Fitting a nanobody to a cytochrome b5 domain

The surface this nanobody covers is a patch of helices and loops where aromatic side chains lie among polar and positively charged ones. It belongs to a cytochrome b5 heme-binding domain-containing protein from Eutetramitia.

Target sequence: MEQQQATDLSNQPIPDVYFTMEDLAQHKGENDLPIWIGCNGLIFQVSEEKREMYAPGAGYSVFAGTDATRALAKSSLNAEDLQPYGSLEGLTEKELKTLKQWEDFYKKRYVIVGKIKL

Starting nanobody: QVQLQESGGGLVQAGGSLRLTCALSERKARLFTLGWFRQPPGKEREFVASLILIEDSTHYTDSVKGRFTISRDNAENTLYLQMNSLKTEDTAVYYCAAARGISVITPEDVDYWGQGTQVTVSS

Predicted starting complex, target first:
């Protein structure tokens, strides 16, 4: 097992462009299209190296092409935990810390393609 | 509920190798970070290595980097710590750990602990 991030993308620019949930839904990785994950208002494009983990039918595909903010905060693979999209309402302090950890994790590893328009 | 059981500890000479094993009871902990902590004699429990399951991402404390390797076998639901080039300062009780976060570097971040396995490195 080897996991080494060759480039830290934390200082990447955040594009001032907005995509709707319908736009995100086009990025679930079908037909070899890019996989996008929404997290805390930002949209991340999954790297080619990690694509198989989020691809259709894969164990983490629930996060592909959607706003995964709440499910990531709650450490949940249940699709019902995605809603309400983008809302932080009712999250505990630990869940908010977890969400920030995921945002920072993705910022280091994946290109930010834009922001979520809800 | 996650249950963790360590094995593979023992007495080894400095420069030697040991492989620790941690059996996990829950296969659906896919968003967890798994890791190893250790408690040297008379000291607080300290971070050794972690594995973020979703992307197979690893992190190591500086003193073990290049000598220790954390890995996982999904088929056996098992976490490993391969320890090479062991030093006397690696002597400690080693604990398997699981947490719902991904920045798991203090004991307070951990949600589930194993019972621990003793590693003693003699000169």
């Amino acid at each position: 097992m080897e996991q080494q991030q060759a480039t830290d993308l934390s200082n990447q620019p955040i594009p001032d462009v907005y995509f709707t949930m319908e736009d995100l839904a086009q990025h679930k990785g079908e037909n070899d299209l890019p996989i996008w994950i929404g997290c805390n208002g930002l949209i991340f494009q999954v790297s080619e190296e990690k694509r198989e983990m989020y691809a259709p039918g894969a164990g983490y595909s629930v996060f592909a092409g959607t706003d995964a903010t709440r499910a990531l905060a709650k450490s949940s693979l249940n699709a019902e935990d995605l809603q309400p999209y983008g809302s932080l309402e009712g999250l505990t302090e630990k869940e908010l810390k977890t969400l920030k950890q995921w945002e920072d994790f993705y910022k280091k590893r994946y290109v930010i393609v834009g922001k979520i328009k809800l | 509920q996650v249950q963790l059981q360590e094995s593979g500890g023992g007495l080894v000479q400095a420069g030697g190798s040991l492989r620790l094993t941690c059996a996990l009871s829950e296969r659906k902990a896919r968003l967890f970070t798994l890791g190893w902590f250790r408690q040297p004699p008379g000291k607080e429990r300290e971070f050794v290595a972690s594995l973020i399951l979703i992307e197979d991402s690893t992190h190591y404390t500086d003193s073990v980097k290049g000598r220790f390797t954390i890995s996982r076998d999904n088929a056996e639901n098992t976490l490993y710590l391969q320890m090479n080039s062991l030093k006397t300062e690696d002597t400690a009780v080693y604990y398997c750990a699981a947490a719902r976060g991904i920045s798991v570097i203090t004991p307070e971040d951990v949600d589930y602990w194993g019972q621990g396995t003793q590693v003693t490195v003699s000169s």

Every structure and effect on binding described here comes from computation, not experiment. Residues are numbered sequentially along each chain, not by an antibody scheme. Each round modifies the current lead, the best design so far.

Round 1. Q: Does G101T+I102L, in CDR3, undermine what the starting design does well? A: Yes, predicted binding weakens. The new threonine rests against target T98, but the leucine lacks isoleucine's backbone hydrogen bond to target Q101. The binder also shifts, drawing its R30 and L31 off target Y60. The starting design stays.

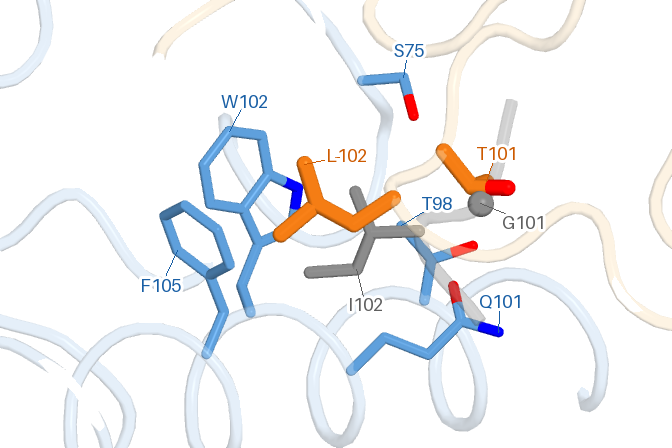
G101T+I102L with target S75, T98, Q101, W102 and F105; old side chains are gray, new ones orange and target residues blue. Each close-up shows one of several predicted models, with close polar atoms joined by dashes; only those that persist from model to model count as bonds in the text.

Round 2. Q: Could D56G+I102V weaken the interaction? A: Unlikely; it is predicted to strengthen it. The smaller valine in CDR3 retains the backbone bond to target Q101 and the packing against target W102 and F105. CDR2 position 56 only grazes the target before and after, while binder I54 gains contact with target F105. Neither change can be credited alone, and both enter the current lead.

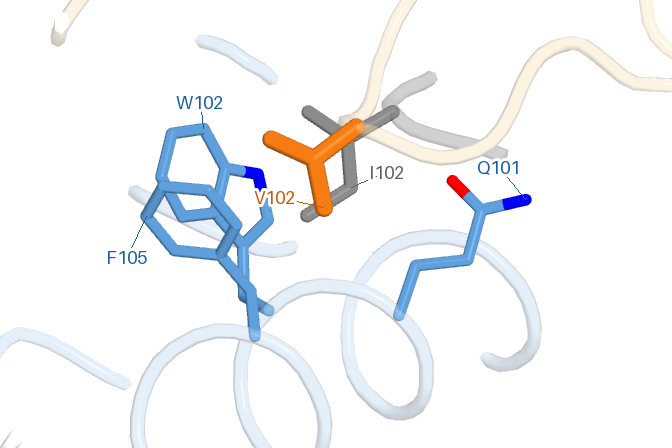
I102V with target Q101, W102 and F105.

Round 3. Q: Does G101R+S103V, in CDR3, disrupt association? A: Yes, modelled association suffers badly. Arginine hydrogen-bonds to target T98 but brings its positive charge close to target K94, a likely source of repulsion. Valine touches target Q101 as serine did. The binder shifts, and its R30 and L31 lose target Y60.

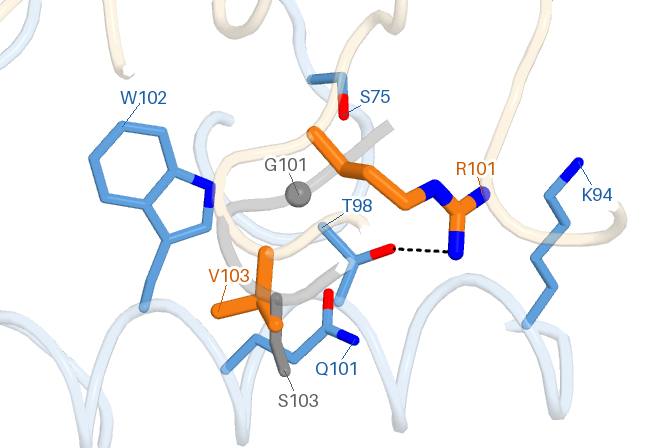
G101R+S103V with target S75, K94, T98, Q101 and W102.

Round 4. Q: How does I54L, in CDR2, affect binding strength? A: Predicted strength decreases. Leucine still meets target M53, Y60, W102 and F105 but loses target Y54. Since leucine and isoleucine differ only in branching, shape probably matters in this aromatic pocket.

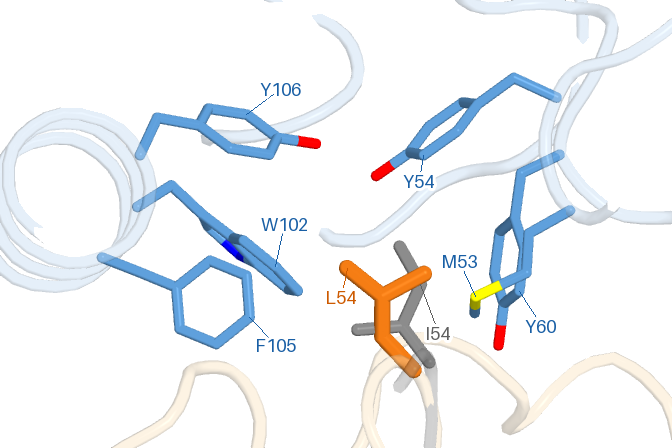
I54L with target M53, Y54, Y60, W102 and F105.

Round 5. Q: What is the predicted effect of I54L+V102L? A: Negative. Binder L54 again lacks contact with target Y54. Binder L102 keeps valine's contacts, but neighboring S103 leaves target Q101. A new hydrogen bond from binder K28 to target N78 apparently fails to compensate.

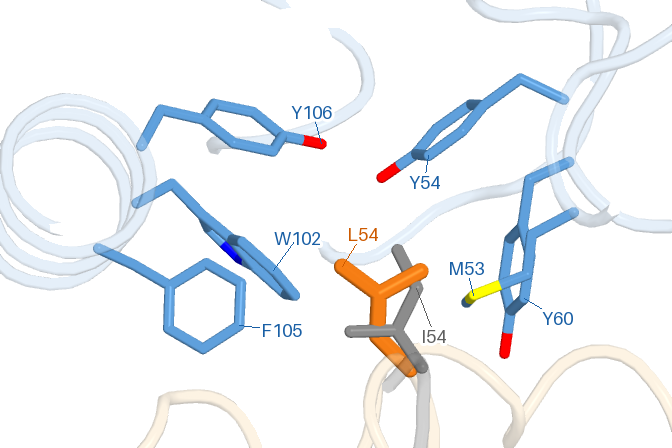
I54L amid target M53, Y54, Y60, W102 and F105.

Round 6. Q: Does E55D, in CDR2, undermine the current lead? A: No, it is predicted to build on it. The shorter aspartate keeps the salt bridge to target R109 and the packing against target F105, while giving up target K50, M53 and Y110. These contacts do not explain the gain. E55D is carried forward.

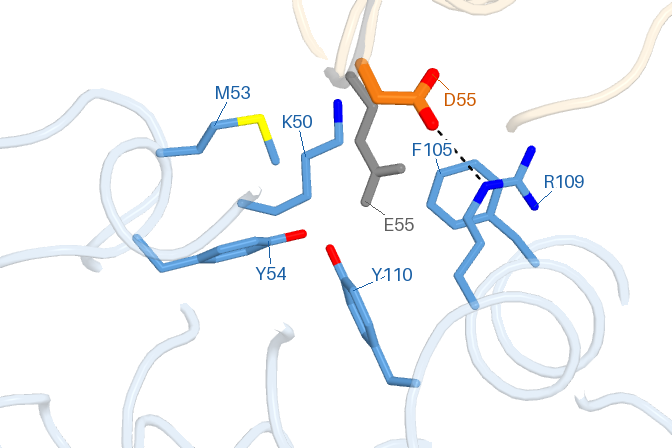
E55D with target K50, M53, F105, R109 and Y110.

Round 7. Q: Could G101H+D111S, in CDR3, weaken the interaction? A: Yes, a large loss is predicted. Histidine hydrogen-bonds to target Q101, which glycine only brushed, but binder V102 loses its backbone bond to that residue. Serine gives up aspartate's salt bridge with target K94. Either change could be responsible.

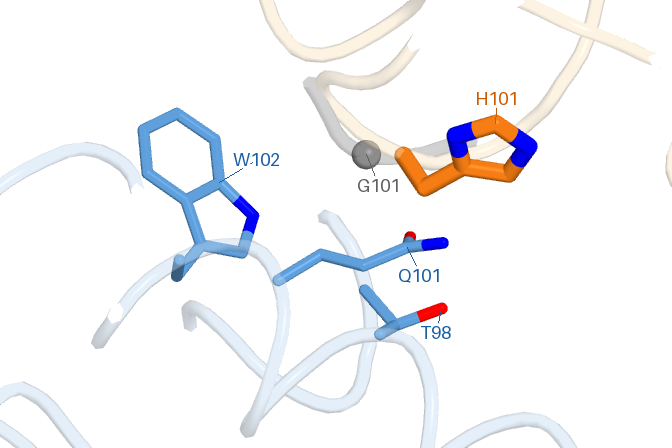
G101H with target T98, Q101 and W102.

Round 8. Q: Does I54F+D111G disrupt association? A: No, modelled association is about the same. Phenylalanine keeps the CDR2 pocket contacts and adds target Y54, which the current lead's isoleucine no longer reaches. Glycine removes the salt bridge to target K94. A gain may offset a loss, or both may matter little. The pair is not adopted.

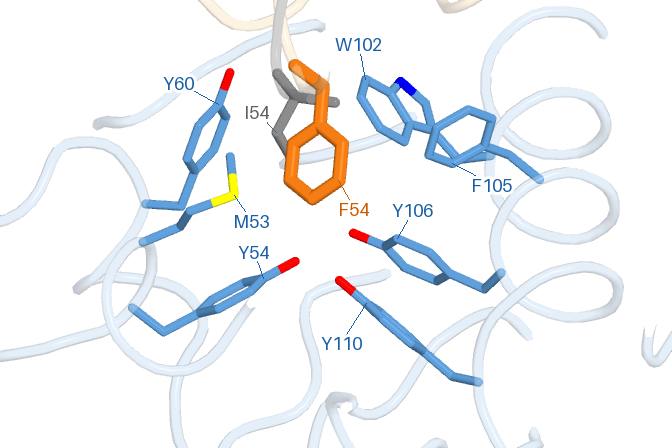
I54F with target M53, Y54, Y60, W102 and F105.

Round 9. Q: What does I54L+S57M, in CDR2, do to binding strength? A: Computed strength falls. Leucine touches the same target residues as isoleucine, and methionine, like serine, only skims target R109. The contacts offer no clear cause, though the result echoes I54L alone.

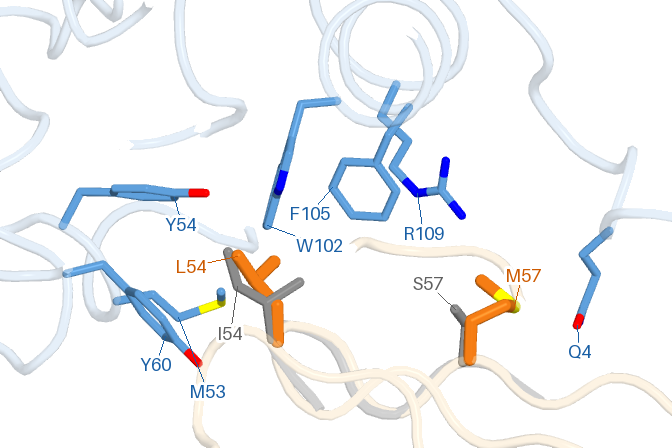
I54L+S57M with target M53, Y60, W102, F105 and R109.

Round 10. Q: Briefly, what is the predicted effect of I54T+S103F? A: Strongly negative. No reliable bound structure emerges, so the new contacts are unknown. Polar threonine may poorly replace isoleucine among the target's aromatic rings, and phenylalanine may be too bulky where serine met target Q101.

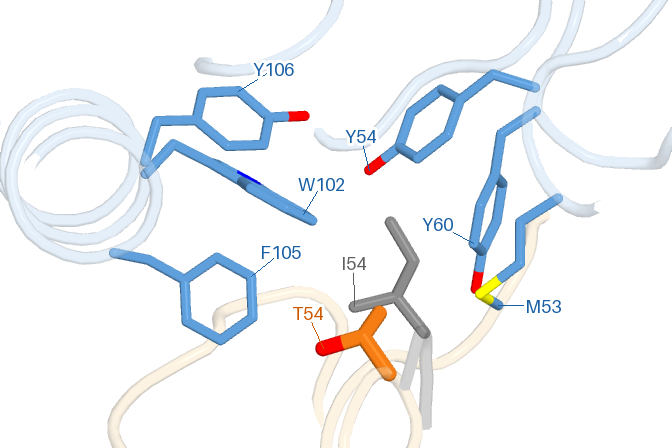
I54T with target M53, Y54, Y60, W102 and F105.

Round 11. Q: Does L31F, in CDR1, undermine the current lead? A: Yes, predicted binding drops sharply. Leucine nestles among target Y60, F63, S75, S76, L77 and W102, whereas phenylalanine finds no lasting contact, suggesting that its ring does not fit. Binder F32 takes over part of that surface, and binder R30 loses its packing and backbone bond with target Y60.

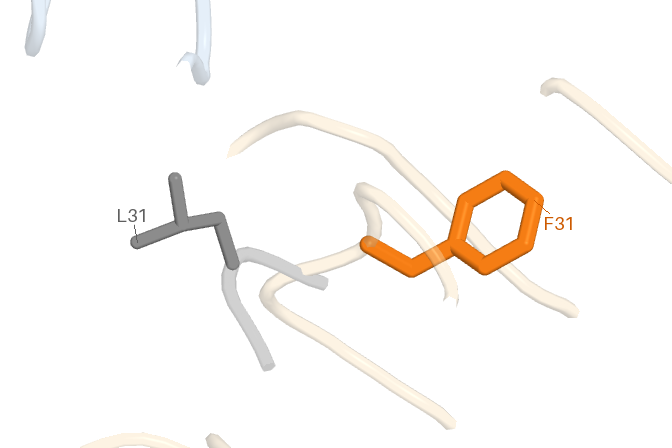
L31F, with the old binder overlaid on the new pose and no target residue near enough to draw.

Round 12. Q: Could I54S+D111S weaken the interaction? A: Yes, it is expected to weaken it greatly. Small polar serines replace both the hydrophobic CDR2 side chain beside target W102 and the CDR3 charge paired with target K94. Both losses may contribute, but the complex is too uncertain for contacts to be read.

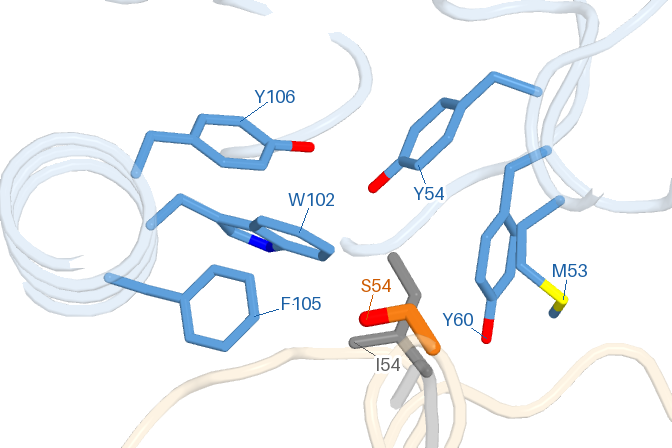
I54S with target M53, Y54, Y60, W102 and F105.

Round 13. Q: Does L31F+R100K disrupt association? A: Yes, severely, in the prediction. Lysine preserves the CDR3 charge and the contact with target S75, adding a backbone bond there. Phenylalanine again fails to occupy leucine's pocket and, given round 11, is the likelier cause.

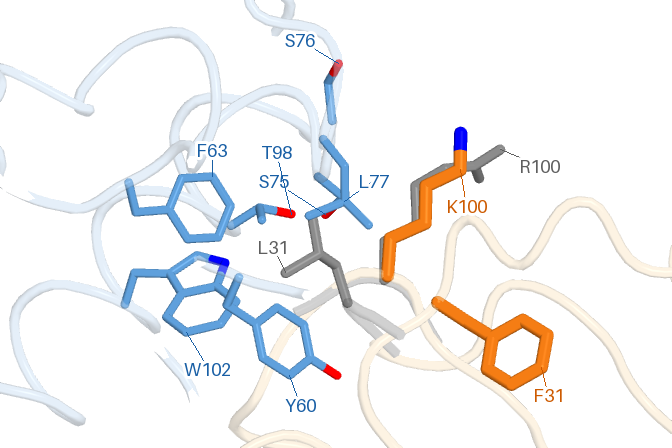
L31F+R100K with target Y60, F63, S75, L77 and W102.

Round 14. Q: How does R100L, in CDR3, affect binding strength? A: Predicted strength declines. Leucine lies against target S75 as arginine did, but binder V102 loses its backbone bond to target Q101. Arginine may help hold the loop in position.

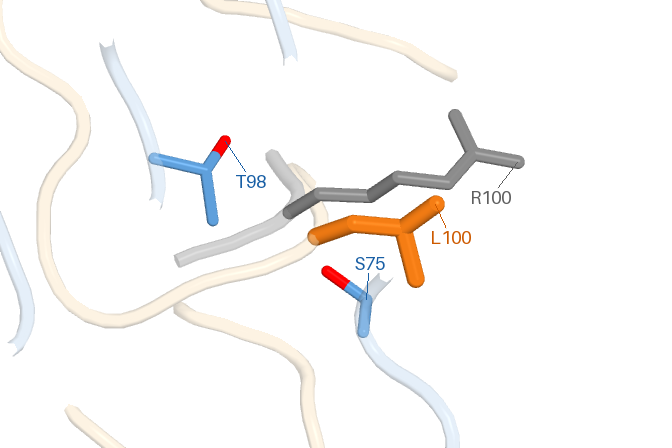
R100L with target S75 and T98.

Round 15. Q: In short, what is the computed effect of R100T? A: Very negative. Threonine trades packing against target S75 for a backbone bond to it and a hydrogen bond to target K94. The binder shifts, pulling its R30 and L31 from target Y60, which probably outweighs the new bonds.

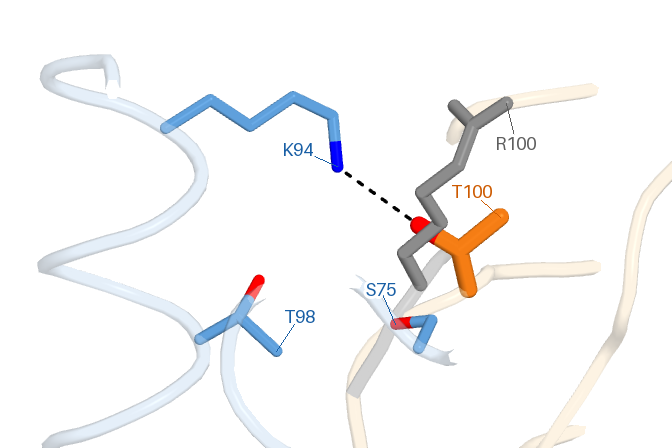
R100T with target S75, K94 and T98.

Round 16. Q: Does R30V+V102W undermine the current lead? A: Yes, predicted binding is far weaker. Valine in CDR1 keeps arginine's contacts with target Y60 and L77. Tryptophan in CDR3 holds target Q101 and F105 and reaches target K108, but loses target W102. It may be too large for valine's place, although neither change is tested alone.

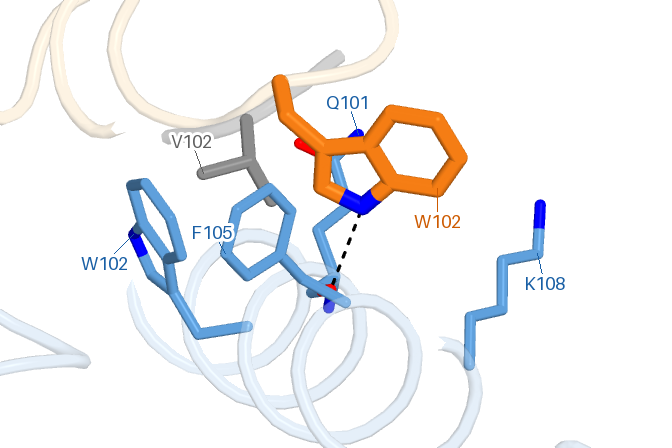
V102W with target Q101, W102, F105 and K108.

The best design overall carries E55D+D56G+I102V. Its interface is confidently modelled, and it is predicted to bind far better than the start.

Final nanobody: QVQLQESGGGLVQAGGSLRLTCALSERKARLFTLGWFRQPPGKEREFVASLILIDGSTHYTDSVKGRFTISRDNAENTLYLQMNSLKTEDTAVYYCAAARGVSVITPEDVDYWGQGTQVTVSS

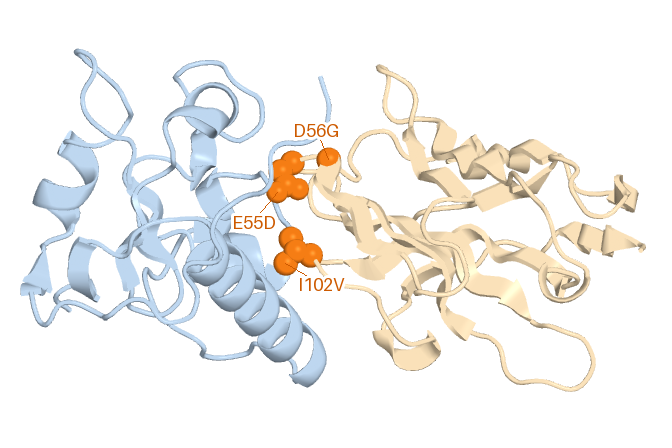
The final complex, with the target pale blue, the binder pale orange and side chains that differ from the start as orange spheres.

The predictions favor closely fitted hydrophobic side chains against target Y60, W102 and F105. On the binder, that means leucine at 31, isoleucine at 54 and compact valine at 102, the last adopted together with glycine at 56. Phenylalanine at 54 appears tolerated, at least alongside D111G. Backbone hydrogen bonds from binder R30 to target Y60 and from binder V102 to target Q101 seem worth preserving.

Around this core, the favored binder pairs its acidic D55, D109 and D111 with target R109, K97 and K94, respectively, and keeps arginine at 100 beside target S75. The predictions argue against phenylalanine at binder position 31, leucine at 54, and leucine or threonine at 100. Less directly, because the evidence comes from paired changes, they also discourage small polar residues at 54, replacing glycine at 101, and leucine or tryptophan at 102.